Q: Which surface of the target does this minibinder cover?

A: Mainly a stretch of beta strands where nonpolar side chains lie among lysines and arginines. The target is a putative Se/S carrier protein-like domain-containing protein from a Clostridiales bacterium. All structures and outcomes here are computed predictions, untested by experiment.

Q: Here is the target: MYKDISLFMPRRKVMEYVVAAFRSRASVVAFYEYLRNRRVNAEIVNTPKEAGVGCGLSVKFSPRIFVYVKNAVFSSGIKNFAGFFLVKTVAGRRFVKSI

And the 82-residue starting binder, our first incumbent: DLQELAERLFDALIPVFYRTPPANAIYVIAPMRALRNGQGREVSEEDLDVMEAFFEMFGPDDPRELRRFRRVLRRFREAAAA

Backbone model:
Amino acid sequence: MYKDISLFMPRRKVMEYVVAAFRSRASVVAFYEYLRNRRVNAEIVNTPKEAGVGCGLSVKFSPRIFVYVKNAVFSSGIKNFAGFFLVKTVAGRRFVKSI
Amino acid sequence: DLQELAERLFDALIPVFYRTPPANAIYVIAPMRALRNGQGREVSEEDLDVMEAFFEMFGPDDPRELRRFRRVLRRFREAAAA
């Protein structure tokens, strides 16, 4: 009975994030630094292959701050923006949607 | 009853399935087939979570439709567990 402690753990695993894709690595790094300087929690990740655009790297952030980050793309003046993509992973299966 | 709820889930998913690019829709094919074919008890909790995420992501933008889908899904889970 008690050795089944995994039965009490919540199902992990809807992981959800947004990526901002750019057409150059320089733009990705510049936007990451722009957000970091504003204390926005973000990281550089590989662009999901399903997005089909960009330079292979993107800036990952929480969907909760999407409106802020969307405005930040415009305010930053950083070039070569290629799109936002919502990524959701459930049970090892990955959904990717342009937003 | 379970089969009626399965059909409601299938009917909600089918228009979303047809308008979603294949790379995203592929994961719901097998569980949707099971719902249609009277094999709803064979649909895993994992596949129910996948179908919910699929509907949330690609379904109607109307939050009332998502709440309705989640309600049917909850009732389906309860019926399958009985």

In binder helix 3, Ala53 touches target Lys88, Val90 and Phe95. Binder Met57 lies against target Leu86, Lys88, Phe95, Val96 and Lys97, with a backbone hydrogen bond to Lys97. Does A53E with M57V reduce affinity?

A: Yes, predicted affinity falls, and the binder has no reliable placement. A charge beside nonpolar residues and a shorter side chain at 57 could each be responsible.

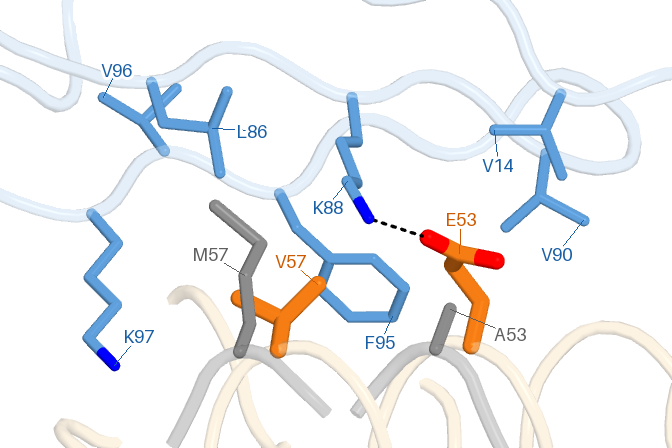
A53E and M57V near target Lys88, Val90 and Phe95, with old side chains gray, new ones orange and target residues blue. These views use one predicted model apiece and draw its polar contacts as dashes; some don't hold up in repeat predictions, and the text doesn't count them.

Q: Binder Glu45, in helix 3, has no stable target contact. Does E45Q disrupt association?

A: No, modelled association is about the same. Glutamine makes no lasting contact either, so the charge seems dispensable.

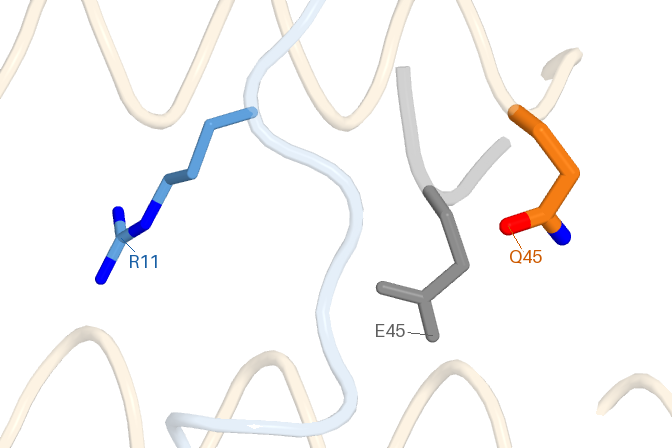
E45Q, with target Arg11.

Q: Binder Phe58, in helix 3, rests on target Phe95 and Lys97. Would F58T be preferred over the incumbent?

A: No, the incumbent is predicted to bind better. This design has no dependable pose, perhaps because threonine is too small to replace the ring's packing.

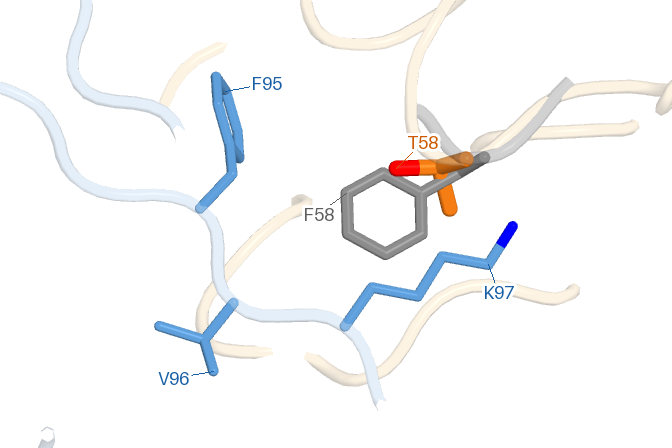
F58T laid onto the earlier pose, with target Phe95, Val96 and Lys97.

Q: Binder Glu46, in helix 3, touches Ala91 in a target loop. So if I introduce E46L, does binding go down?

A: No, predicted binding holds steady. Leucine still meets Ala91, and binder Asp47 gains a salt bridge to target Arg93. That may offset the packing lost between binder Asn24, Val50 and Ala53 and target Phe95, Arg93 and Val90, respectively.

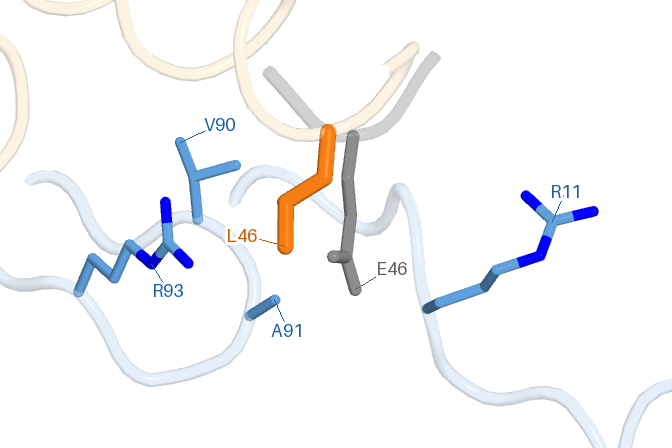
E46L, with target Val90, Ala91 and Arg93.

Q: Back to binder Glu45, which holds nothing on the target. Tell me if E45L compromises binding.

A: No, binding is intact in the prediction. Leucine finds no stable partner, so its nonpolar surface probably goes unused.

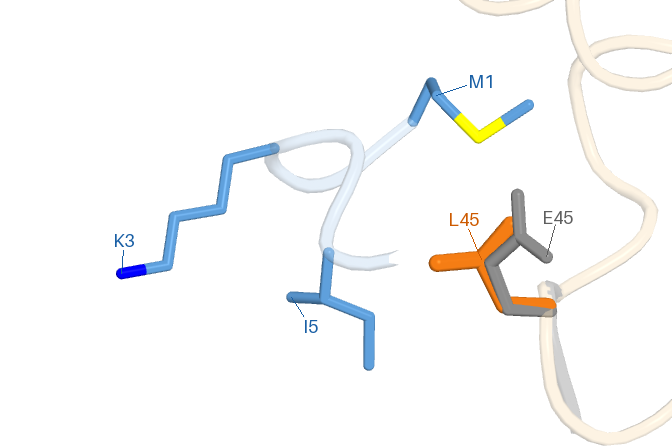
E45L, with the old binder laid onto the new pose and target Met1, Lys3 and Ile5.

Q: Binder Glu78, in helix 4, also lacks a stable contact. Does E45D with E78R reduce affinity?

A: No, computed affinity seems steady. Neither new side chain engages the target, which may explain why even a charge reversal is tolerated.

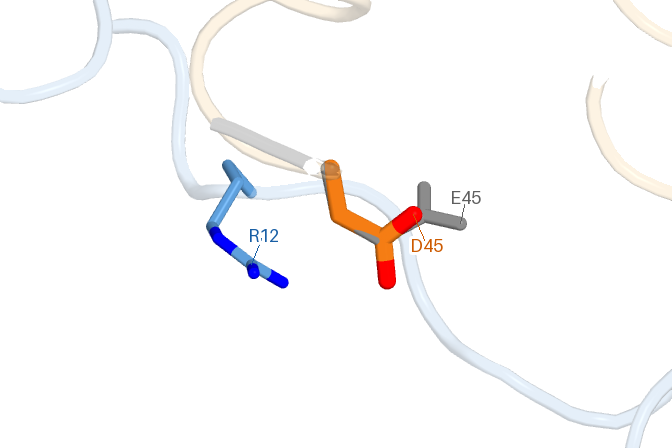
E45D, with the old binder laid onto the new pose and target Arg12.

Q: In binder helix 3, Phe54 touches target Phe95, and Glu56 forms a salt bridge with target Lys88. Does F54Y with E56D disrupt association?

A: No, predicted association is essentially unaffected. Tyrosine still meets Phe95 and aspartate still pairs with Lys88, so keeping the ring and the charge appears sufficient.

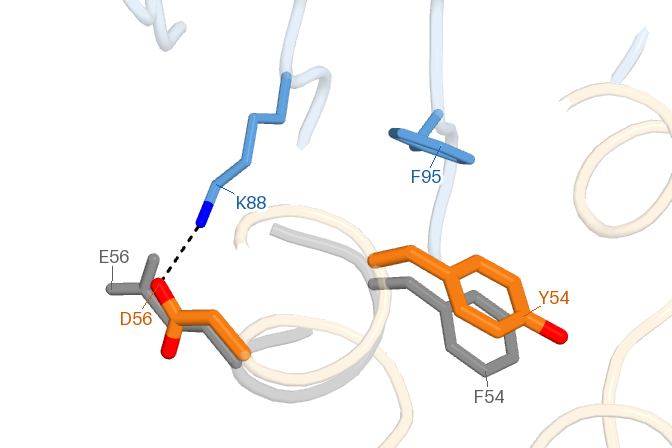
F54Y and E56D, with target Lys88 and Phe95.

Q: Binder Ala25, in helix 2, and Glu42, in a loop, make no lasting target contacts. Would a design with A25P and E42K be preferred?

A: No, neither it nor the incumbent is expected to bind better. Both positions stay out of the interface. Proline often disturbs helices, but seems tolerated here.

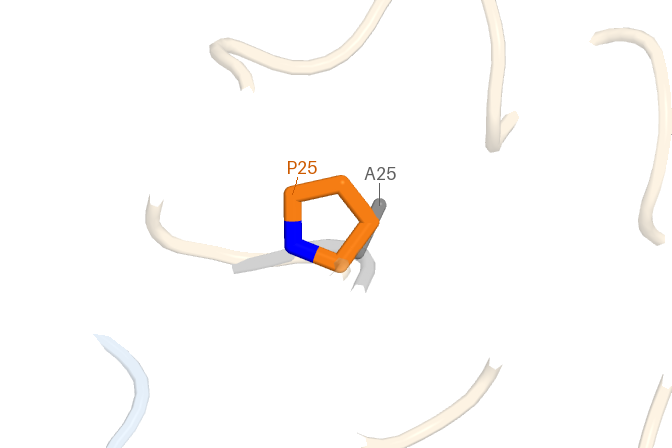
A25P, with no target residue close enough to draw.

Q: Back to binder Phe58, against target Phe95 and Lys97. If I introduce F58N, does binding go down?

A: Yes, predicted binding drops, and the placement becomes uncertain. Asparagine, like threonine, is small and polar, suggesting that this position needs nonpolar bulk.

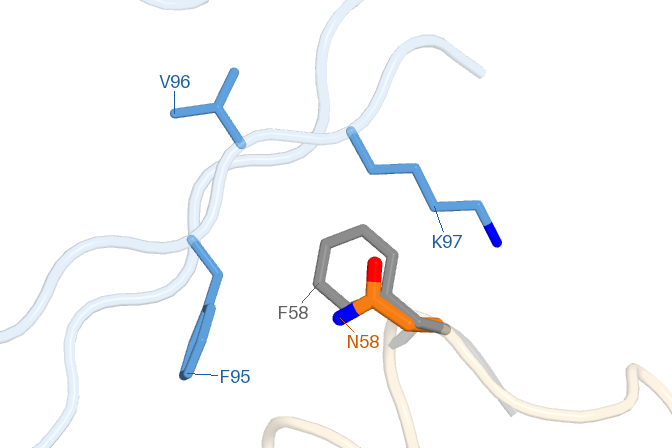
F58N laid onto the earlier pose, with target Phe95, Val96 and Lys97.

Q: Binder Asp49, in helix 3, only grazes target Val90. Tell me if D49A compromises binding.

A: No, modelled binding is intact. Alanine also just brushes Val90, and binder Met57 loses its packing against target Lys97 at no apparent cost. The starting design remains the incumbent.

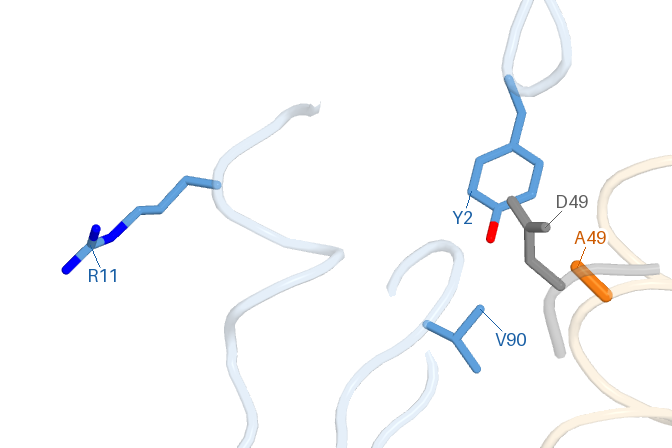
D49A, with target Tyr2, Arg11 and Val90.

Q: Binder Ala53 sits against target Lys88, Val90 and Phe95. Does A53V reduce affinity?

A: No, predicted affinity rises greatly. Valine keeps those contacts and reaches target Val14, probably filling nonpolar space that alanine leaves empty. Binder Arg70 also comes near target Arg12, a possible repulsion. This design becomes the incumbent.

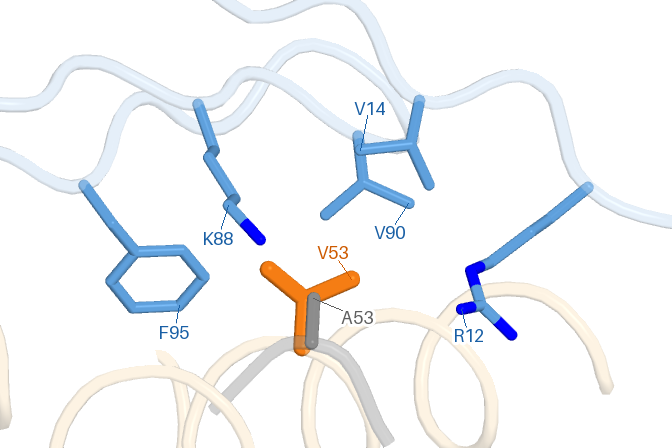
A53V, with target Val14, Lys88, Val90 and Phe95.

Q: Binder Ile14, in helix 1, has no stable target contact. Does adding I14G disrupt association?

A: No, computed association is about level. Glycine makes no lasting contact either. Binder Arg70 is no longer close to target Arg12, without evident benefit, and the incumbent stays.

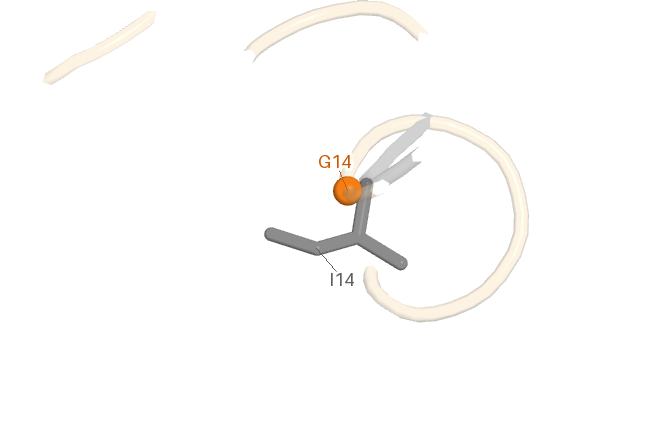
I14G, with no target residue near enough to show.

Q: In the incumbent, binder Met57 touches target Leu86, Lys88, Phe95 and Val96, with a backbone hydrogen bond to Lys97. Would M57F be preferred?

A: No, the incumbent is predicted to bind far better. Yet phenylalanine keeps those interactions and adds packing against Lys97, while binder Ala23 reaches target Glu50. The contacts don't explain the loss, though a rigid ring may fit less comfortably than flexible methionine.

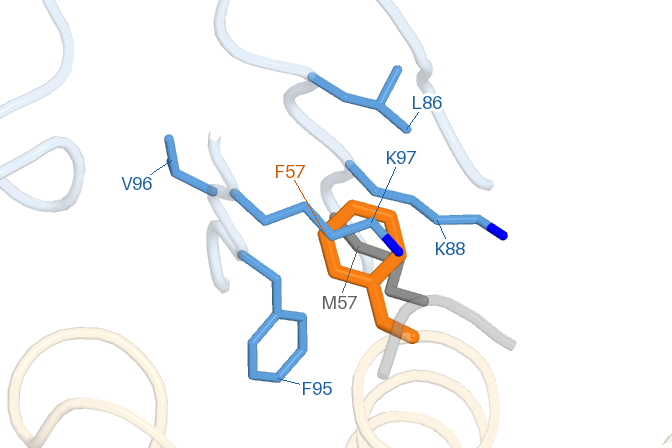
M57F, with target Leu86, Lys88, Phe95, Val96 and Lys97.

Q: Binder Phe54 meets target Phe95, and binder Glu56 pairs with target Lys88. So if I introduce F54H and E56K, does binding go down?

A: Yes, predicted binding drops sharply, leaving no trustworthy pose. Lysine could repel Lys88, and the more polar histidine could pack poorly against Phe95, but their effects can't be separated.

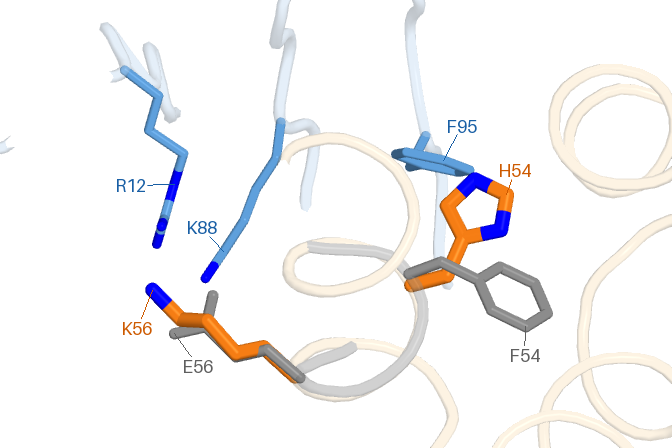
F54H and E56K laid onto the earlier pose, with target Arg12, Lys88 and Phe95.

Q: Binder Ala12, in helix 1, has no stable contact, while Val53 nestles against target Val14, Lys88, Val90 and Phe95. Tell me if A12F with V53E compromises binding.

A: Yes, modelled binding is weaker. Binder Phe12 doesn't engage the target. Glu53 still touches Val14 and Val90 and forms a salt bridge with Lys88, but loses Phe95. A charge may be costly in this nonpolar spot, although neither design containing Glu53 tests it alone.

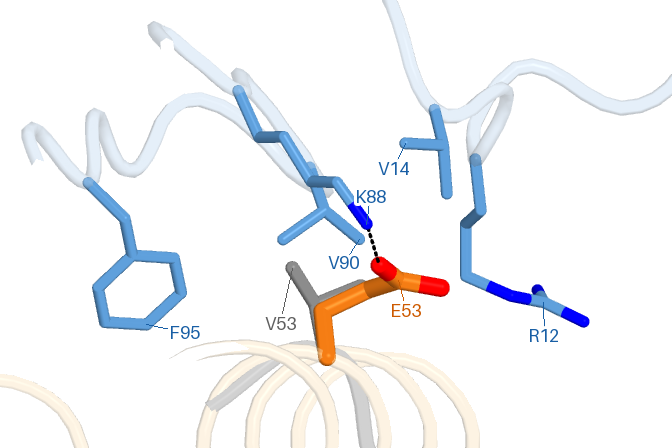
V53E, with target Val14, Lys88, Val90 and Phe95.

Q: Binder Tyr27, in helix 2, lies against target Arg93 and Phe95, while binder Glu45 has no steady partner. Does Y27H with E45D reduce affinity?

A: No, predicted affinity increases greatly, and both substitutions join Val53 in the new incumbent. His27 keeps tyrosine's contacts and adds a hydrogen bond to the backbone of target Arg94, and binder Ala23 meets target Glu50. Asp45 makes no stable contact. The new hydrogen bond is a plausible explanation, but no design isolates Y27H.

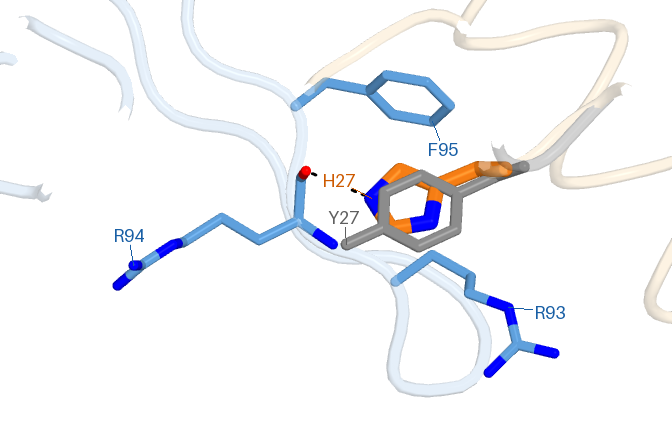
Y27H, with target Arg93, Arg94 and Phe95.

Q: Binder Asn24, in helix 2, touches target Phe95 and hydrogen-bonds to the Val96 backbone. Binder Glu46 now touches target Ala91 and Arg12, forming a salt bridge with the latter. Does N24K with E46A disrupt association?

A: Yes, severely, in the prediction. Lys24 only skims Phe95 and Val96, Ala46 scarcely reaches Ala91, and binder Ala23 leaves target Glu50. Losing the hydrogen bond, the salt bridge or both could account for it.

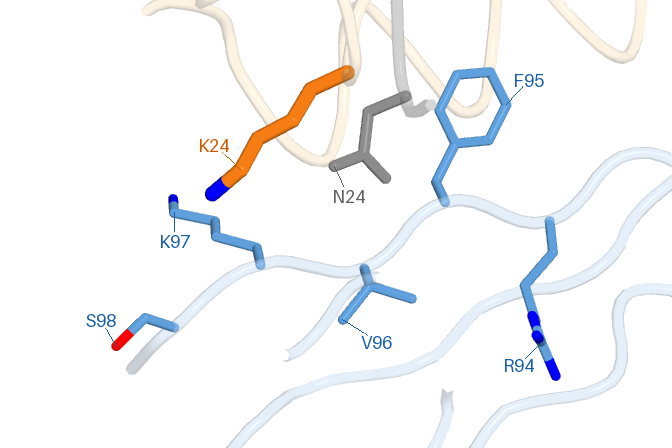
N24K, with target Phe95, Val96 and Lys97.

Q: Suppose binder Asn24 stays and only Glu46, the partner of target Arg12 and Ala91, changes. Would E46M be preferred over the incumbent?

A: No, neither is expected to bind better, so Glu46 stays. Methionine keeps Ala91 but loses Arg12, suggesting that the salt bridge is dispensable, at least while a sizeable side chain remains.

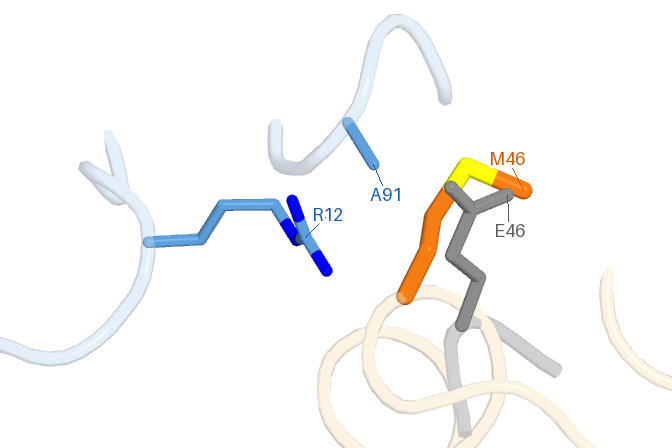
E46M, with target Arg12 and Ala91.

Q: Which design comes out best overall?

A: The one carrying Y27H, E45D and A53V. It has a confidently modelled interface and is predicted to bind far better than the start.

Its sequence is: DLQELAERLFDALIPVFYRTPPANAIHVIAPMRALRNGQGREVSDEDLDVMEVFFEMFGPDDPRELRRFRRVLRRFREAAAA

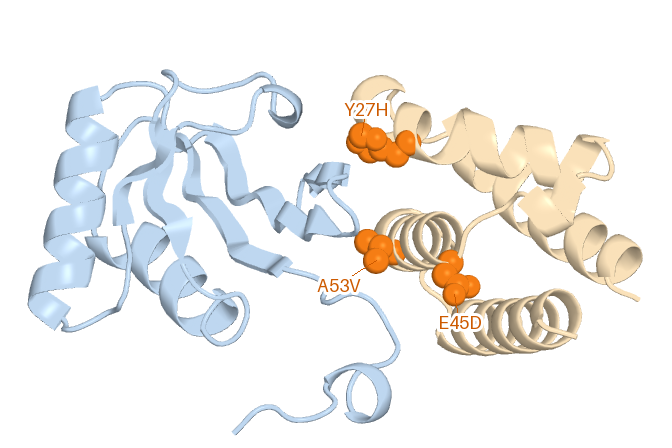
The whole final complex, with the target pale blue, the binder pale orange and side chains that differ from the start as orange spheres.

Q: What does this target want from a binder?

A: The predictions favor close packing around target Phe95, supplied by binder Asn24 and His27 in helix 2 and Val50, Val53, Phe54, Met57 and Phe58 in helix 3. Single substitutions give the clearest preferences: valine over alanine at 53, flexible methionine over phenylalanine at 57, and a large nonpolar ring over small polar side chains at 58.

Paired substitutions suggest the rest less firmly. Binder positions 24 and 27 seem to suit side chains that hydrogen-bond to the target strand's backbone, 54 takes phenylalanine or tyrosine, and 56 takes an acid facing target Lys88. Binder position 46 accepts glutamate, leucine or methionine against target Ala91, and substitutions confined to positions outside the interface make little difference.

The predictions argue against extra bulk at binder position 57 or shrinking 58 and, more tentatively, against glutamate at 53 or lysine at 24 or 56 on this already basic surface. They favor side chains that fit the space, since added contacts alone don't guarantee a better design.